# An antibody Fv against a bacterial Rho-binding antiterminator

The target, a bacterial Rho-binding antiterminator: MKIIKTKTLPYKPVSCSFHDELESLAVRQTSVEIIHRVESGDQNCIKSKIKDIITKDGAEFLILENDIQIRLDLIISVDGKELVNYC

The starting antibody Fv: VH: EVQLVESGGGVVQPGGSLRLSCVASGFTFSNAHMNWVRQAPGKGLEWVAFVSYDGSNKYYAESVRGRFTISRDDSKNTVFLQMDSLRPEDTAIYYCAKEIEYLGGYPGSSTLHHWGQGTLVTVSS VL: QSALTQPASVSGSPGQSITISCTGTTSDIGKHDDVSWYQQHPGKAPKAIIFDVSYRLSGISNRFSGSKFGNTASLTISGLQAEDEADYYCAADGDDNTFLFGGGTKVTVL

Predicted starting complex, target first:
Amino acid sequence: MKIIKTKTLPYKPVSCSFHDELESLAVRQTSVEIIHRVESGDQNCIKSKIKDIITKDGAEFLILENDIQIRLDLIISVDGKELVNYC
Amino acid sequence: EVQLVESGGGVVQPGGSLRLSCVASGFTFSNAHMNWVRQAPGKGLEWVAFVSYDGSNKYYAESVRGRFTISRDDSKNTVFLQMDSLRPEDTAIYYCAKEIEYLGGYPGSSTLHHWGQGTLVTVSS
Amino acid sequence: QSALTQPASVSGSPGQSITISCTGTTSDIGKHDDVSWYQQHPGKAPKAIIFDVSYRLSGISNRFSGSKFGNTASLTISGLQAEDEADYYCAADGDDNTFLFGGGTKVTVL
């Protein structure tokens, strides 16, 4: 079990406009460059289509290709467009 | 395409050793937690071992703790299971399985998304 | 004895719905939405179908659905078809960094 390694960060909801942009990208099936935080404080990049956005346990996740998941509040930018964190 | 190919199974006497390999392709290997799961003939699935994406955490089922060692070599995209002090009850098909990836460190539940076709280990005298 | 309890078998006729139960403890199932389901046809490797209680993996028919109430998770197969005849396993994370499978349920299509 690996829950302890990544557990405990409280979820901070993303802005409605950022959520809407992600939904638009999912509908269009556009491959995008996503920059996201990792727990060490570093940033990583992945290029993928967004297949869906789901809600579970009070948090929202992107579903990427191969069912790879990322919690929305860890996303820094999508195709160079940075998040606005307030709704 | 995610592919996992197990090898190293065979017939061995009780007390013997085997080393299983699982070669992975079609995904970034260093992003994924990996598992071994076994299935004795005619029986259900039994989780055996886990290794985290970076190799820093390893966990084992009680039935194998102290006898089996999981490891990974990211330069070879390979997961290993070293099995020592083998017993007849270790007879099973051994599957390698890749977990769903959670990027950025959110604690995910374990889901064994992709599986290999397995390699047979028979322990008999 | 498996850590999660499933019925040994469930059967149904083509077109019907069937439900497979998976019961564990409060710490294994009740408090966490961490149940996954796997389908295994004879001679084949298992295939993940449901994760986190209710979410289907890519490519899985919407005839498969998952739910949880208390300490019991359920897999429902609607519109039962001959190809659904297989063994089904639930799984969840355990308390001590372990992973737990149910004992498996053989589904027979009559």
């Amino acid at each position: 079990m690996k829950i302890i390694k990544t557990k405990t960060l409280p979820y901070k909801p993303v802005s409605c406009s950022f959520h809407d942009e992600l939904e638009s990208l999912a509908v269009r099936q556009t491959s995008v460059e996503i920059i996201h935080r990792v727990e060490s404080g570093d940033q990583n990049c992945i290029k993928s289509k967004i297949k869906d956005i789901i809600t579970k346990d009070g948090a929202e996740f992107l579903i990427l290709e191969n069912d790879i998941q990322i919690r929305l509040d860890l996303i820094i930018s999508v195709d160079g467009k940075e998040l606005v964190n307030y709704c | 395409e995610v592919q996992l190919v197990e090898s190293g199974g065979g017939v061995v006497q009780p007390g013997g050793s085997l080393r299983l390999s699982c070669v992975a392709s079609g995904f970034t290997f260093s992003n994924a937690h990996m598992n071994w799961v076994r299935q004795a003939p005619g029986k259900g699935l039994e989780w055996v071992a886990f290794v985290s994406y970076d190799g820093s955490n390893k966990y084992y089922a009680e039935s194998v703790r102290g006898r089996f060692t999981i490891s990974r070599d990211d330069s070879k995209n390979t997961v290993f299971l070293q099995m020592d002090s083998l017993r007849p009850e270790d007879t099973a098909i051994y599957y390698c399985a890749k977990e769903i990836e959670y990027l950025g460190g959110y604690p995910g539940s374990s889901t064994l998304h992709h599986w290999g076709q397995g390699t047979l280990v028979t322990v008999s005298s | 004895q498996s850590a999660l309890t499933q019925p040994a078998s469930v059967s149904g006729s083509p077109g019907q719905s069937i439900t497979i139960s998976c019961t564990g403890t409060t710490s294994d199932i009740g408090k966490h939405d961490d149940v996954s389901w796997y389908q295994q046809h004879p001679g084949k490797a298992p295939k993940a179908i449901i994760f986190d209680v209710s979410y289907r993996l890519s490519g899985i028919s919407n005839r498969f659905s998952g739910s949880k109430f208390g300490n019991t998770a359920s897999l429902t197969i609607s519109g039962l078809q001959a190809e659904d005849e297989a063994d089904y396993y639930c799984a969840a994370d355990g308390d001590d960094n372990t992973f737990l499978f149910g004992g498996g349920t053989k589904v027979t299509v009559l």

Binder residues are marked HC (heavy chain) or LC (light chain) and numbered sequentially along each chain; unmarked residues are the target's. Binding was never measured, and all structures and outcomes here are computed predictions.

The starting site centred on the target strand from Asp67 to Arg71, which CDR-H3 paired with at Gln69. Beside it lay a largely hydrophobic patch of His36, Ile46, Ile68 and Ile70. The light chain met Ile54, Lys56 and Asp67, while heavy-chain loops reached the target's N-terminus.

## The central strand and CDR-H3

Trial 1 made LC Phe51Tyr, at a framework residue that had grazed Ile54 and Gln69. Carrying it, the modelled complex appeared more stable than the starting one, and it became the running best. The added hydroxyl hydrogen-bonded to Gln69, probably giving that polar amide a partner while preserving the ring. Backbone hydrogen bonds also appeared from HC Gly104 to Arg71 and from HC Gly105 and HC Tyr106 to Glu39.

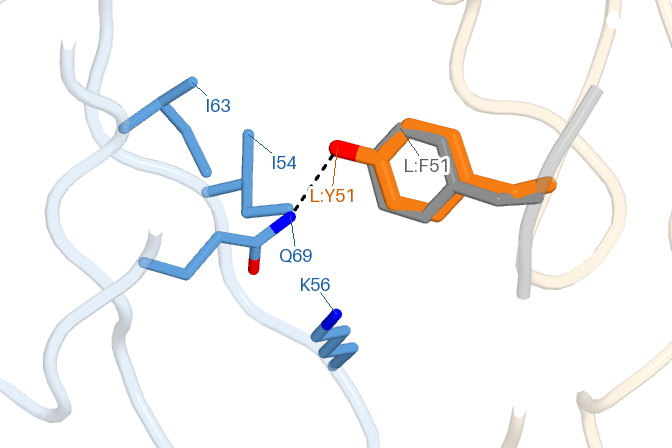
LC Phe51Tyr with Ile54, Lys56, Ile63 and Gln69, showing the old side chain in gray, the new in orange and target residues in blue. These views use one predicted model apiece and draw its polar contacts as dashes; some don't hold up in repeat predictions, and the text doesn't count them.

Trial 2 combined HC Leu103Pro and HC Ser110Arg. The leucine had filled the hydrophobic patch and paired its backbone with Gln69; the serine had bonded to Met1's backbone. The pair was predicted to reduce affinity greatly, and no reliable pose emerged. Proline lacks the amide hydrogen used in strand pairing, making it a plausible culprit, although the arginine may have contributed.

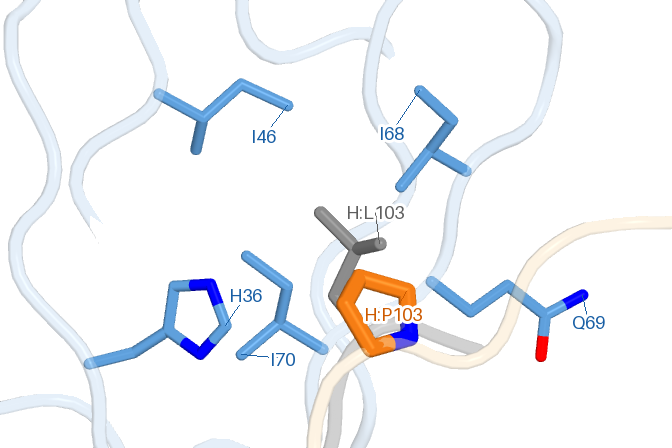
HC Leu103Pro with His36, Ile46, Ile68, Gln69 and Ile70.

Trial 3 paired HC Phe50Tyr with HC Pro107Val. The phenylalanine had rested on Met1 and Ile4, while the proline had skimmed Lys56 and Phe61. The result was a tighter predicted binder, and both mutations were kept. HC Tyr50 only brushed Ile4, but HC Val107 made a backbone hydrogen bond to Thr8, and HC Tyr106 packed there too. The recently gained bonds to Arg71 and Glu39 disappeared. Removing proline may have freed the loop to settle differently, though neither mutation was tested alone.

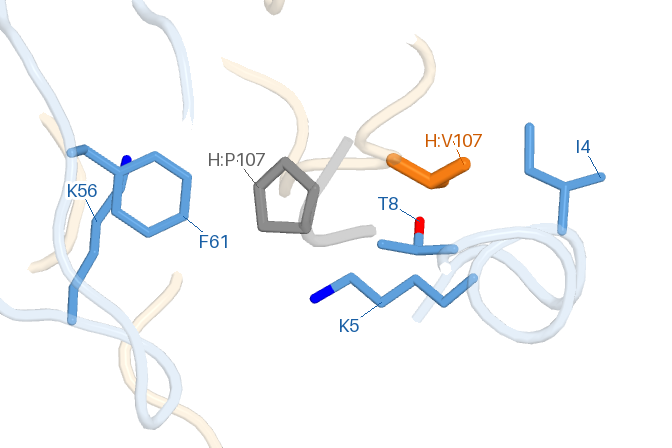
HC Pro107Val with Ile4, Lys5, Thr8, Lys56 and Phe61.

Trial 4 introduced HC Tyr106Arg and LC Arg56Asn. The tyrosine had lain against Thr8, Phe61 and Arg71 and bonded to Asp57; the light-chain arginine had no consistent contact. The target was predicted to find this variant a much looser partner. HC Arg106 packed against Glu39 instead, and LC Asn56 stayed out of contact. Losing the broad aromatic surface was a likely cost.

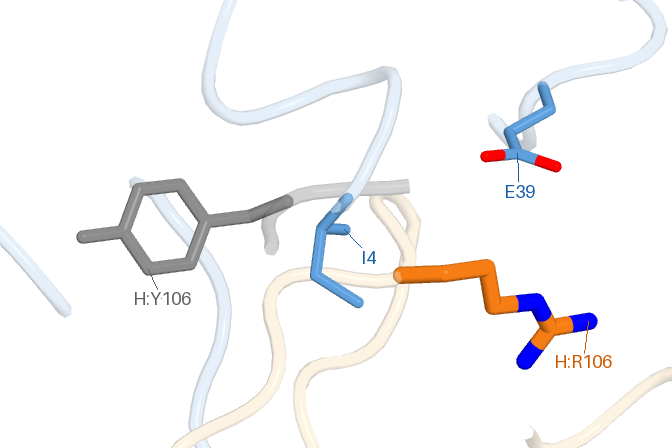
HC Tyr106Arg with Ile4 and Glu39, the old binder overlaid on the new pose.

## Around Asp67 and Gln69

Trial 5 made LC Leu57Phe, where leucine had packed against Asp67. With it in place, computed binding was weaker than for the running best. The ring still met Asp67, but HC His113 lost its hydrogen bond to that residue, suggesting that the extra bulk disturbed a neighbouring polar contact.

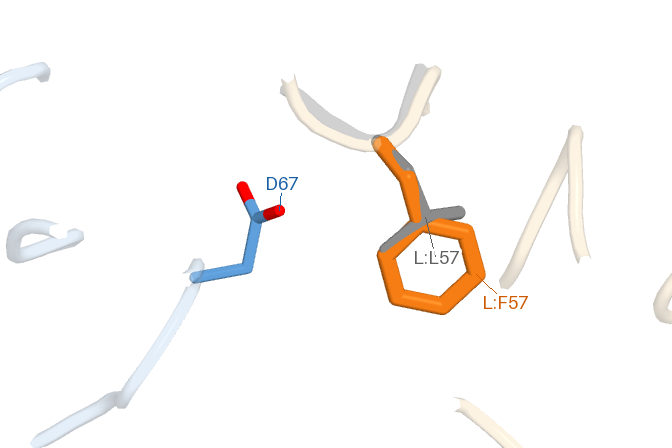
LC Leu57Phe with Asp67.

Trial 6 tested HC Tyr102Val. The tyrosine had bonded to Lys56 and packed against Lys56, Phe61 and Gln69. Versus the running best, the variant was predicted to be much the weaker binder. Valine reached only Gln69, and the bonds from LC Tyr51 to Gln69 and LC Tyr55 to Thr55's backbone vanished, although LC Asp33 gained one to Asp57. The long ring apparently both spanned this surface and supported the adjacent light-chain contacts.

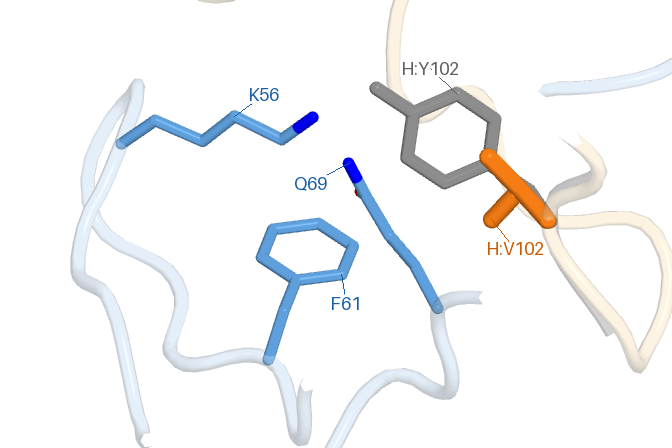
HC Tyr102Val with Lys56, Phe61 and Gln69.

## The N-terminus and the strand edge

Trial 7 made LC Asp93Val, at a CDR-L3 residue that had touched Met1. Carrying it, the modelled complex appeared less stable than the running best. Valine packed against Lys2 instead. An acid probably suited this lysine-rich terminus better than a hydrophobic group.

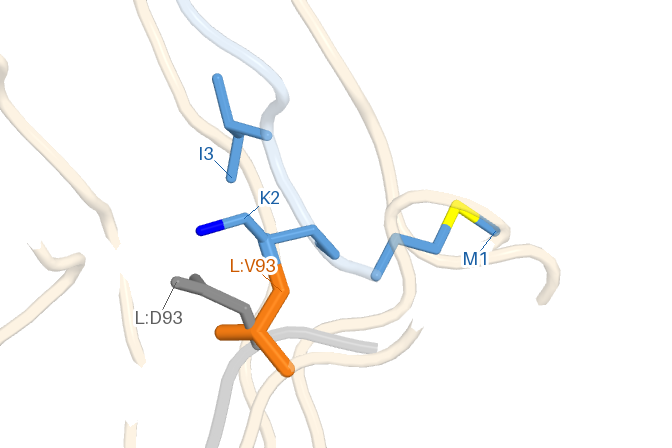
LC Asp93Val with Met1, Lys2 and Ile3.

Trial 8 tested HC Glu101Thr. The glutamate had packed on Ile68 and paired its backbone with Gln69. The mutation was predicted to leave affinity about the same, and was not carried forward. Threonine kept both interactions, suggesting that the backbone mattered more here than the charge.

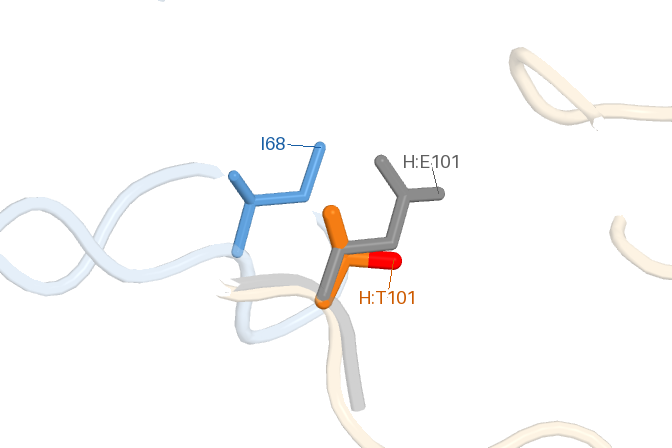
HC Glu101Thr with Ile68.

Trial 9 combined HC Ala32Val, HC Tyr50Phe (a reversion) and HC Gly108Asp. The alanine had made no lasting contact, while the tyrosine had grazed Ile4 and the glycine Lys5. This was a tighter predicted binder and became the running best. In a shifted pose, HC Asp108 packed on Ile4 and bonded to Lys5's backbone, HC Phe50 packed on Lys5, and HC Val32 remained out of contact. HC Ser110 bonded to Lys5, HC Tyr53 met Thr6, and HC Gly105 regained Glu39, although HC Tyr106 left Thr8 and LC Ser58 lost a bond to Asp67. A better grip on the N-terminus seemed the likely reason, with no single mutation separable.

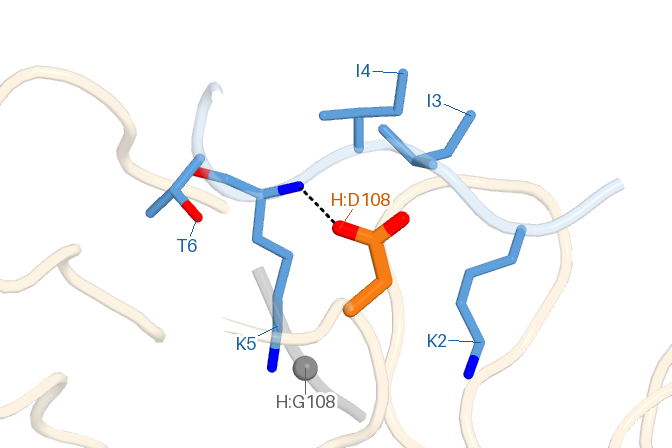
HC Gly108Asp with Lys2, Ile3, Ile4, Lys5 and Thr6, the old binder overlaid on the new pose.

## The CDR-H3 tip and the Asp67 flank

Trial 10 paired HC Gly105Asn with LC Ser58Arg. The old residues had made backbone hydrogen bonds to Glu39 and Asp67, respectively. The target was expected to find this variant a far looser partner. No trustworthy pose remained to explain why, though either larger side chain could have crowded a close backbone approach.

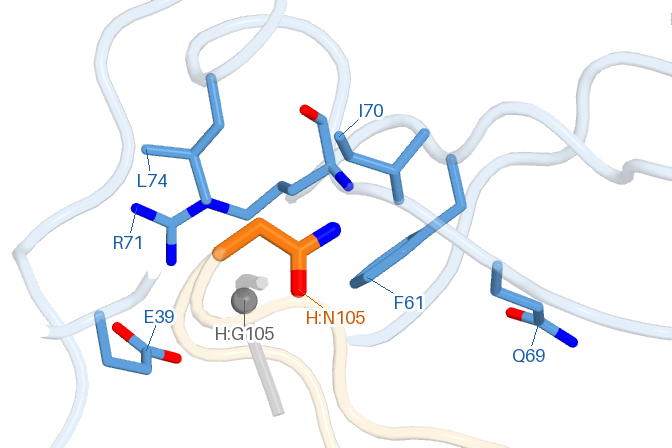
HC Gly105Asn with Glu39, Phe61, Gln69, Ile70, Arg71 and Leu74, the variant overlaid on the earlier pose.

Trial 11 made HC His113Gln and LC Ser58His, both at residues hydrogen-bonded to Asp67. With these in place, predicted binding was weaker. LC His58 kept its backbone bond and added a bond to Lys51, but HC Gln113 turned to Asn66's backbone. As in trial 5, losing the histidine's bond to Asp67 may have mattered, though contacts with Ile4 and Thr55 were also lost.

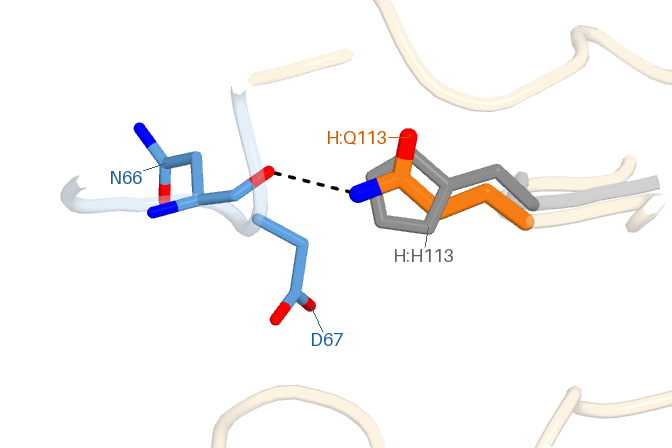
HC His113Gln with Asn66 and Asp67.

Trial 12 combined HC Gly104Tyr, LC Asp95Trp and LC Asp96Ile. The glycine had paired with Arg71's backbone, LC Asp95 had touched Met1, and LC Asp96 had no regular partner. Versus the running best, this was a much weaker binder in the model. HC Tyr104 packed against Leu9, Val38, Glu39 and Leu74, but the Arg71 pairing and HC Gly105's bond to Glu39 were gone. LC Trp95 met Met1, which LC Ile96 only brushed. New packing apparently could not offset the disturbed loop, the removal of acids near the basic terminus, or both.

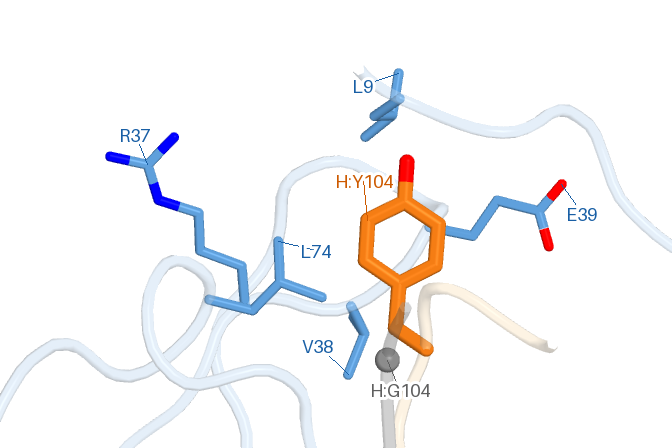
HC Gly104Tyr with Leu9, Arg37, Val38, Glu39 and Leu74.

Trial 13 brought together HC Tyr106Arg, HC Ser109Pro and LC Leu57Asn. The tyrosine now packed on and backbone-bonded to Glu39, the serine skimmed Lys2 and Lys5, and the leucine rested on Asp67. Carrying these mutations, the modelled complex appeared far less stable. HC Arg106 kept the Glu39 contacts and added Thr6, while HC Pro109 grazed Met1 and Lys5. LC Asn57 let go of Asp67, and LC Asp93 lost a salt bridge to Lys2. Those losses may have contributed; the arginine, again accompanied by other changes, could not be blamed alone.

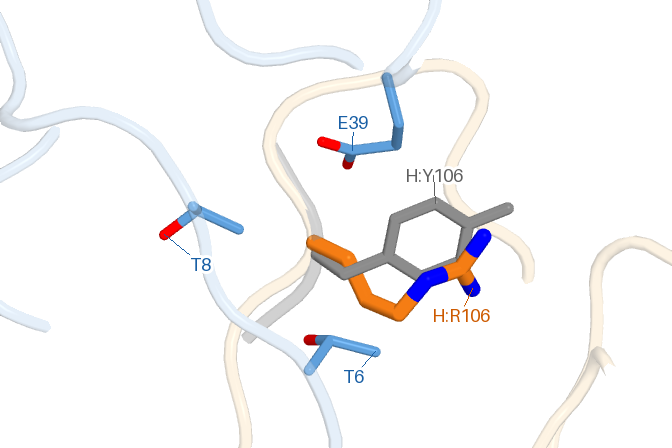
HC Tyr106Arg with Thr6, Thr8 and Glu39.

## Packing along the central strand

Trial 14 paired HC Ile100Leu with LC Leu57Phe, replacing residues that had packed on Gln69 and Asp67, respectively. The pair was predicted to reduce affinity. HC Leu100 moved to Asp67, which LC Phe57 now scarcely reached, and LC Tyr55 lost its bond to Thr55. Since the phenylalanine had already fared worse alone, the leucine's own effect remained uncertain.

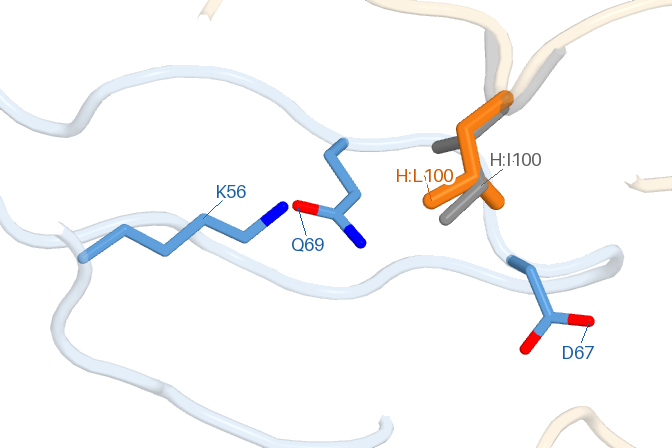
HC Ile100Leu with Lys56, Asp67 and Gln69.

Trial 15 made LC Tyr51Pro, at the tyrosine bonded to Gln69. The result was a looser predicted binder. Proline made no steady contact, and the pose shifted, breaking HC Glu99's salt bridge to Lys5 and the bonds to Glu39 and Thr55. LC Asp33 gained hydrogen bonds to Asp57 but brought like charges together. Together with trial 1, this suggested that Gln69 favored a long side chain with a polar tip.

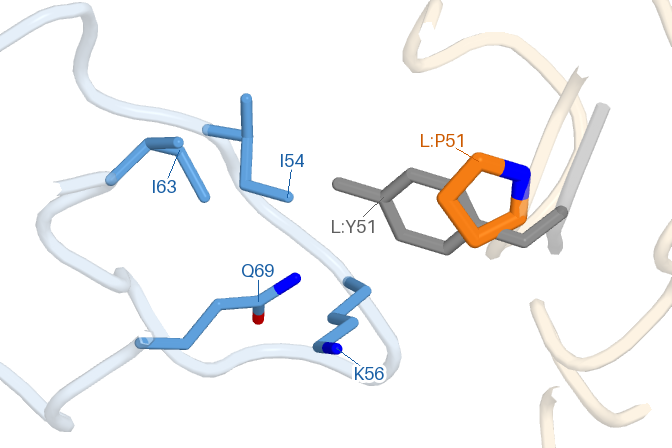
LC Tyr51Pro with Ile54, Lys56, Ile63 and Gln69.

Trial 16 combined HC Phe50Val, HC Leu103Met and HC Gly104Asp. The old residues had engaged Lys5, the hydrophobic patch and Arg71's backbone, respectively. The target was predicted to find this variant a much looser partner. HC Met103 preserved the leucine's contacts, while HC Val50 moved to Ile4. HC Asp104 touched Leu74 and bonded to Arg71's backbone through its side chain, replacing the backbone pairing. The pose shifted, losing contacts with Thr6, Glu39 and Phe61 and bringing HC Asp108 near the like-charged Asp57. As in trial 12, replacing this glycine may have distorted the loop.

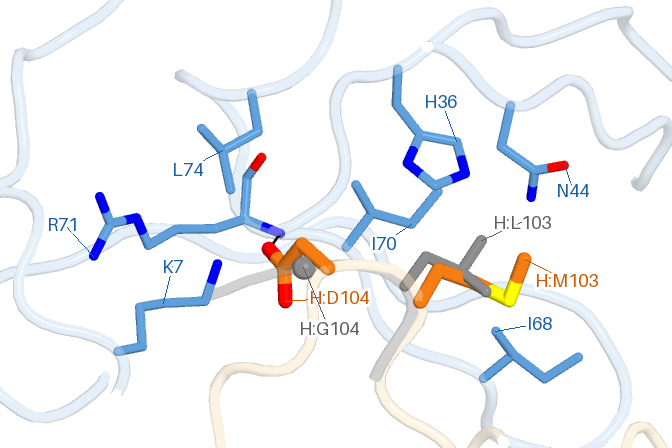
HC Leu103Met and HC Gly104Asp with Lys7, His36, Asn44, Ile68, Ile70, Arg71 and Leu74.

## What the target wants from a binder

The overall best came from trial 9 and was predicted to bind far better than the start. It carried LC Phe51Tyr, HC Ala32Val, HC Pro107Val and HC Gly108Asp.

Its sequence: VH: EVQLVESGGGVVQPGGSLRLSCVASGFTFSNVHMNWVRQAPGKGLEWVAFVSYDGSNKYYAESVRGRFTISRDDSKNTVFLQMDSLRPEDTAIYYCAKEIEYLGGYVDSSTLHHWGQGTLVTVSS VL: QSALTQPASVSGSPGQSITISCTGTTSDIGKHDDVSWYQQHPGKAPKAIIYDVSYRLSGISNRFSGSKFGNTASLTISGLQAEDEADYYCAADGDDNTFLFGGGTKVTVL

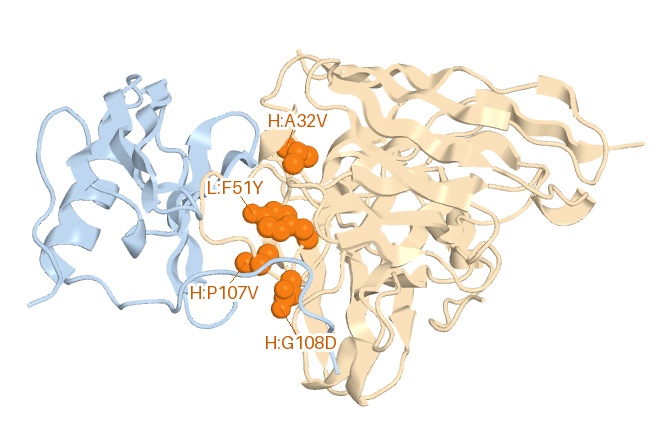
The final complex, with the target pale blue, the binder pale orange and side chains differing from the start as orange spheres.

The predictions favor a CDR-H3 that pairs its backbone with Gln69 and Arg71 and places an aliphatic side chain, HC Leu103, in the hydrophobic patch. They favor tyrosines at HC 102 and LC 51 around Gln69, leucine at LC 57 beside Asp67, and HC His113 bonded to that aspartate. The basic N-terminus appears to suit acids such as LC Asp93, HC Glu99 and HC Asp108, whereas HC 101 tolerates losing its charge.

The clearest things to avoid are shortening either tyrosine, enlarging LC Leu57 to phenylalanine and making LC Asp93 hydrophobic. On less direct evidence, from combined mutations, the predictions also favor keeping glycines at HC 104 and 105 and tyrosine at HC 106, and keeping proline out of the paired strand.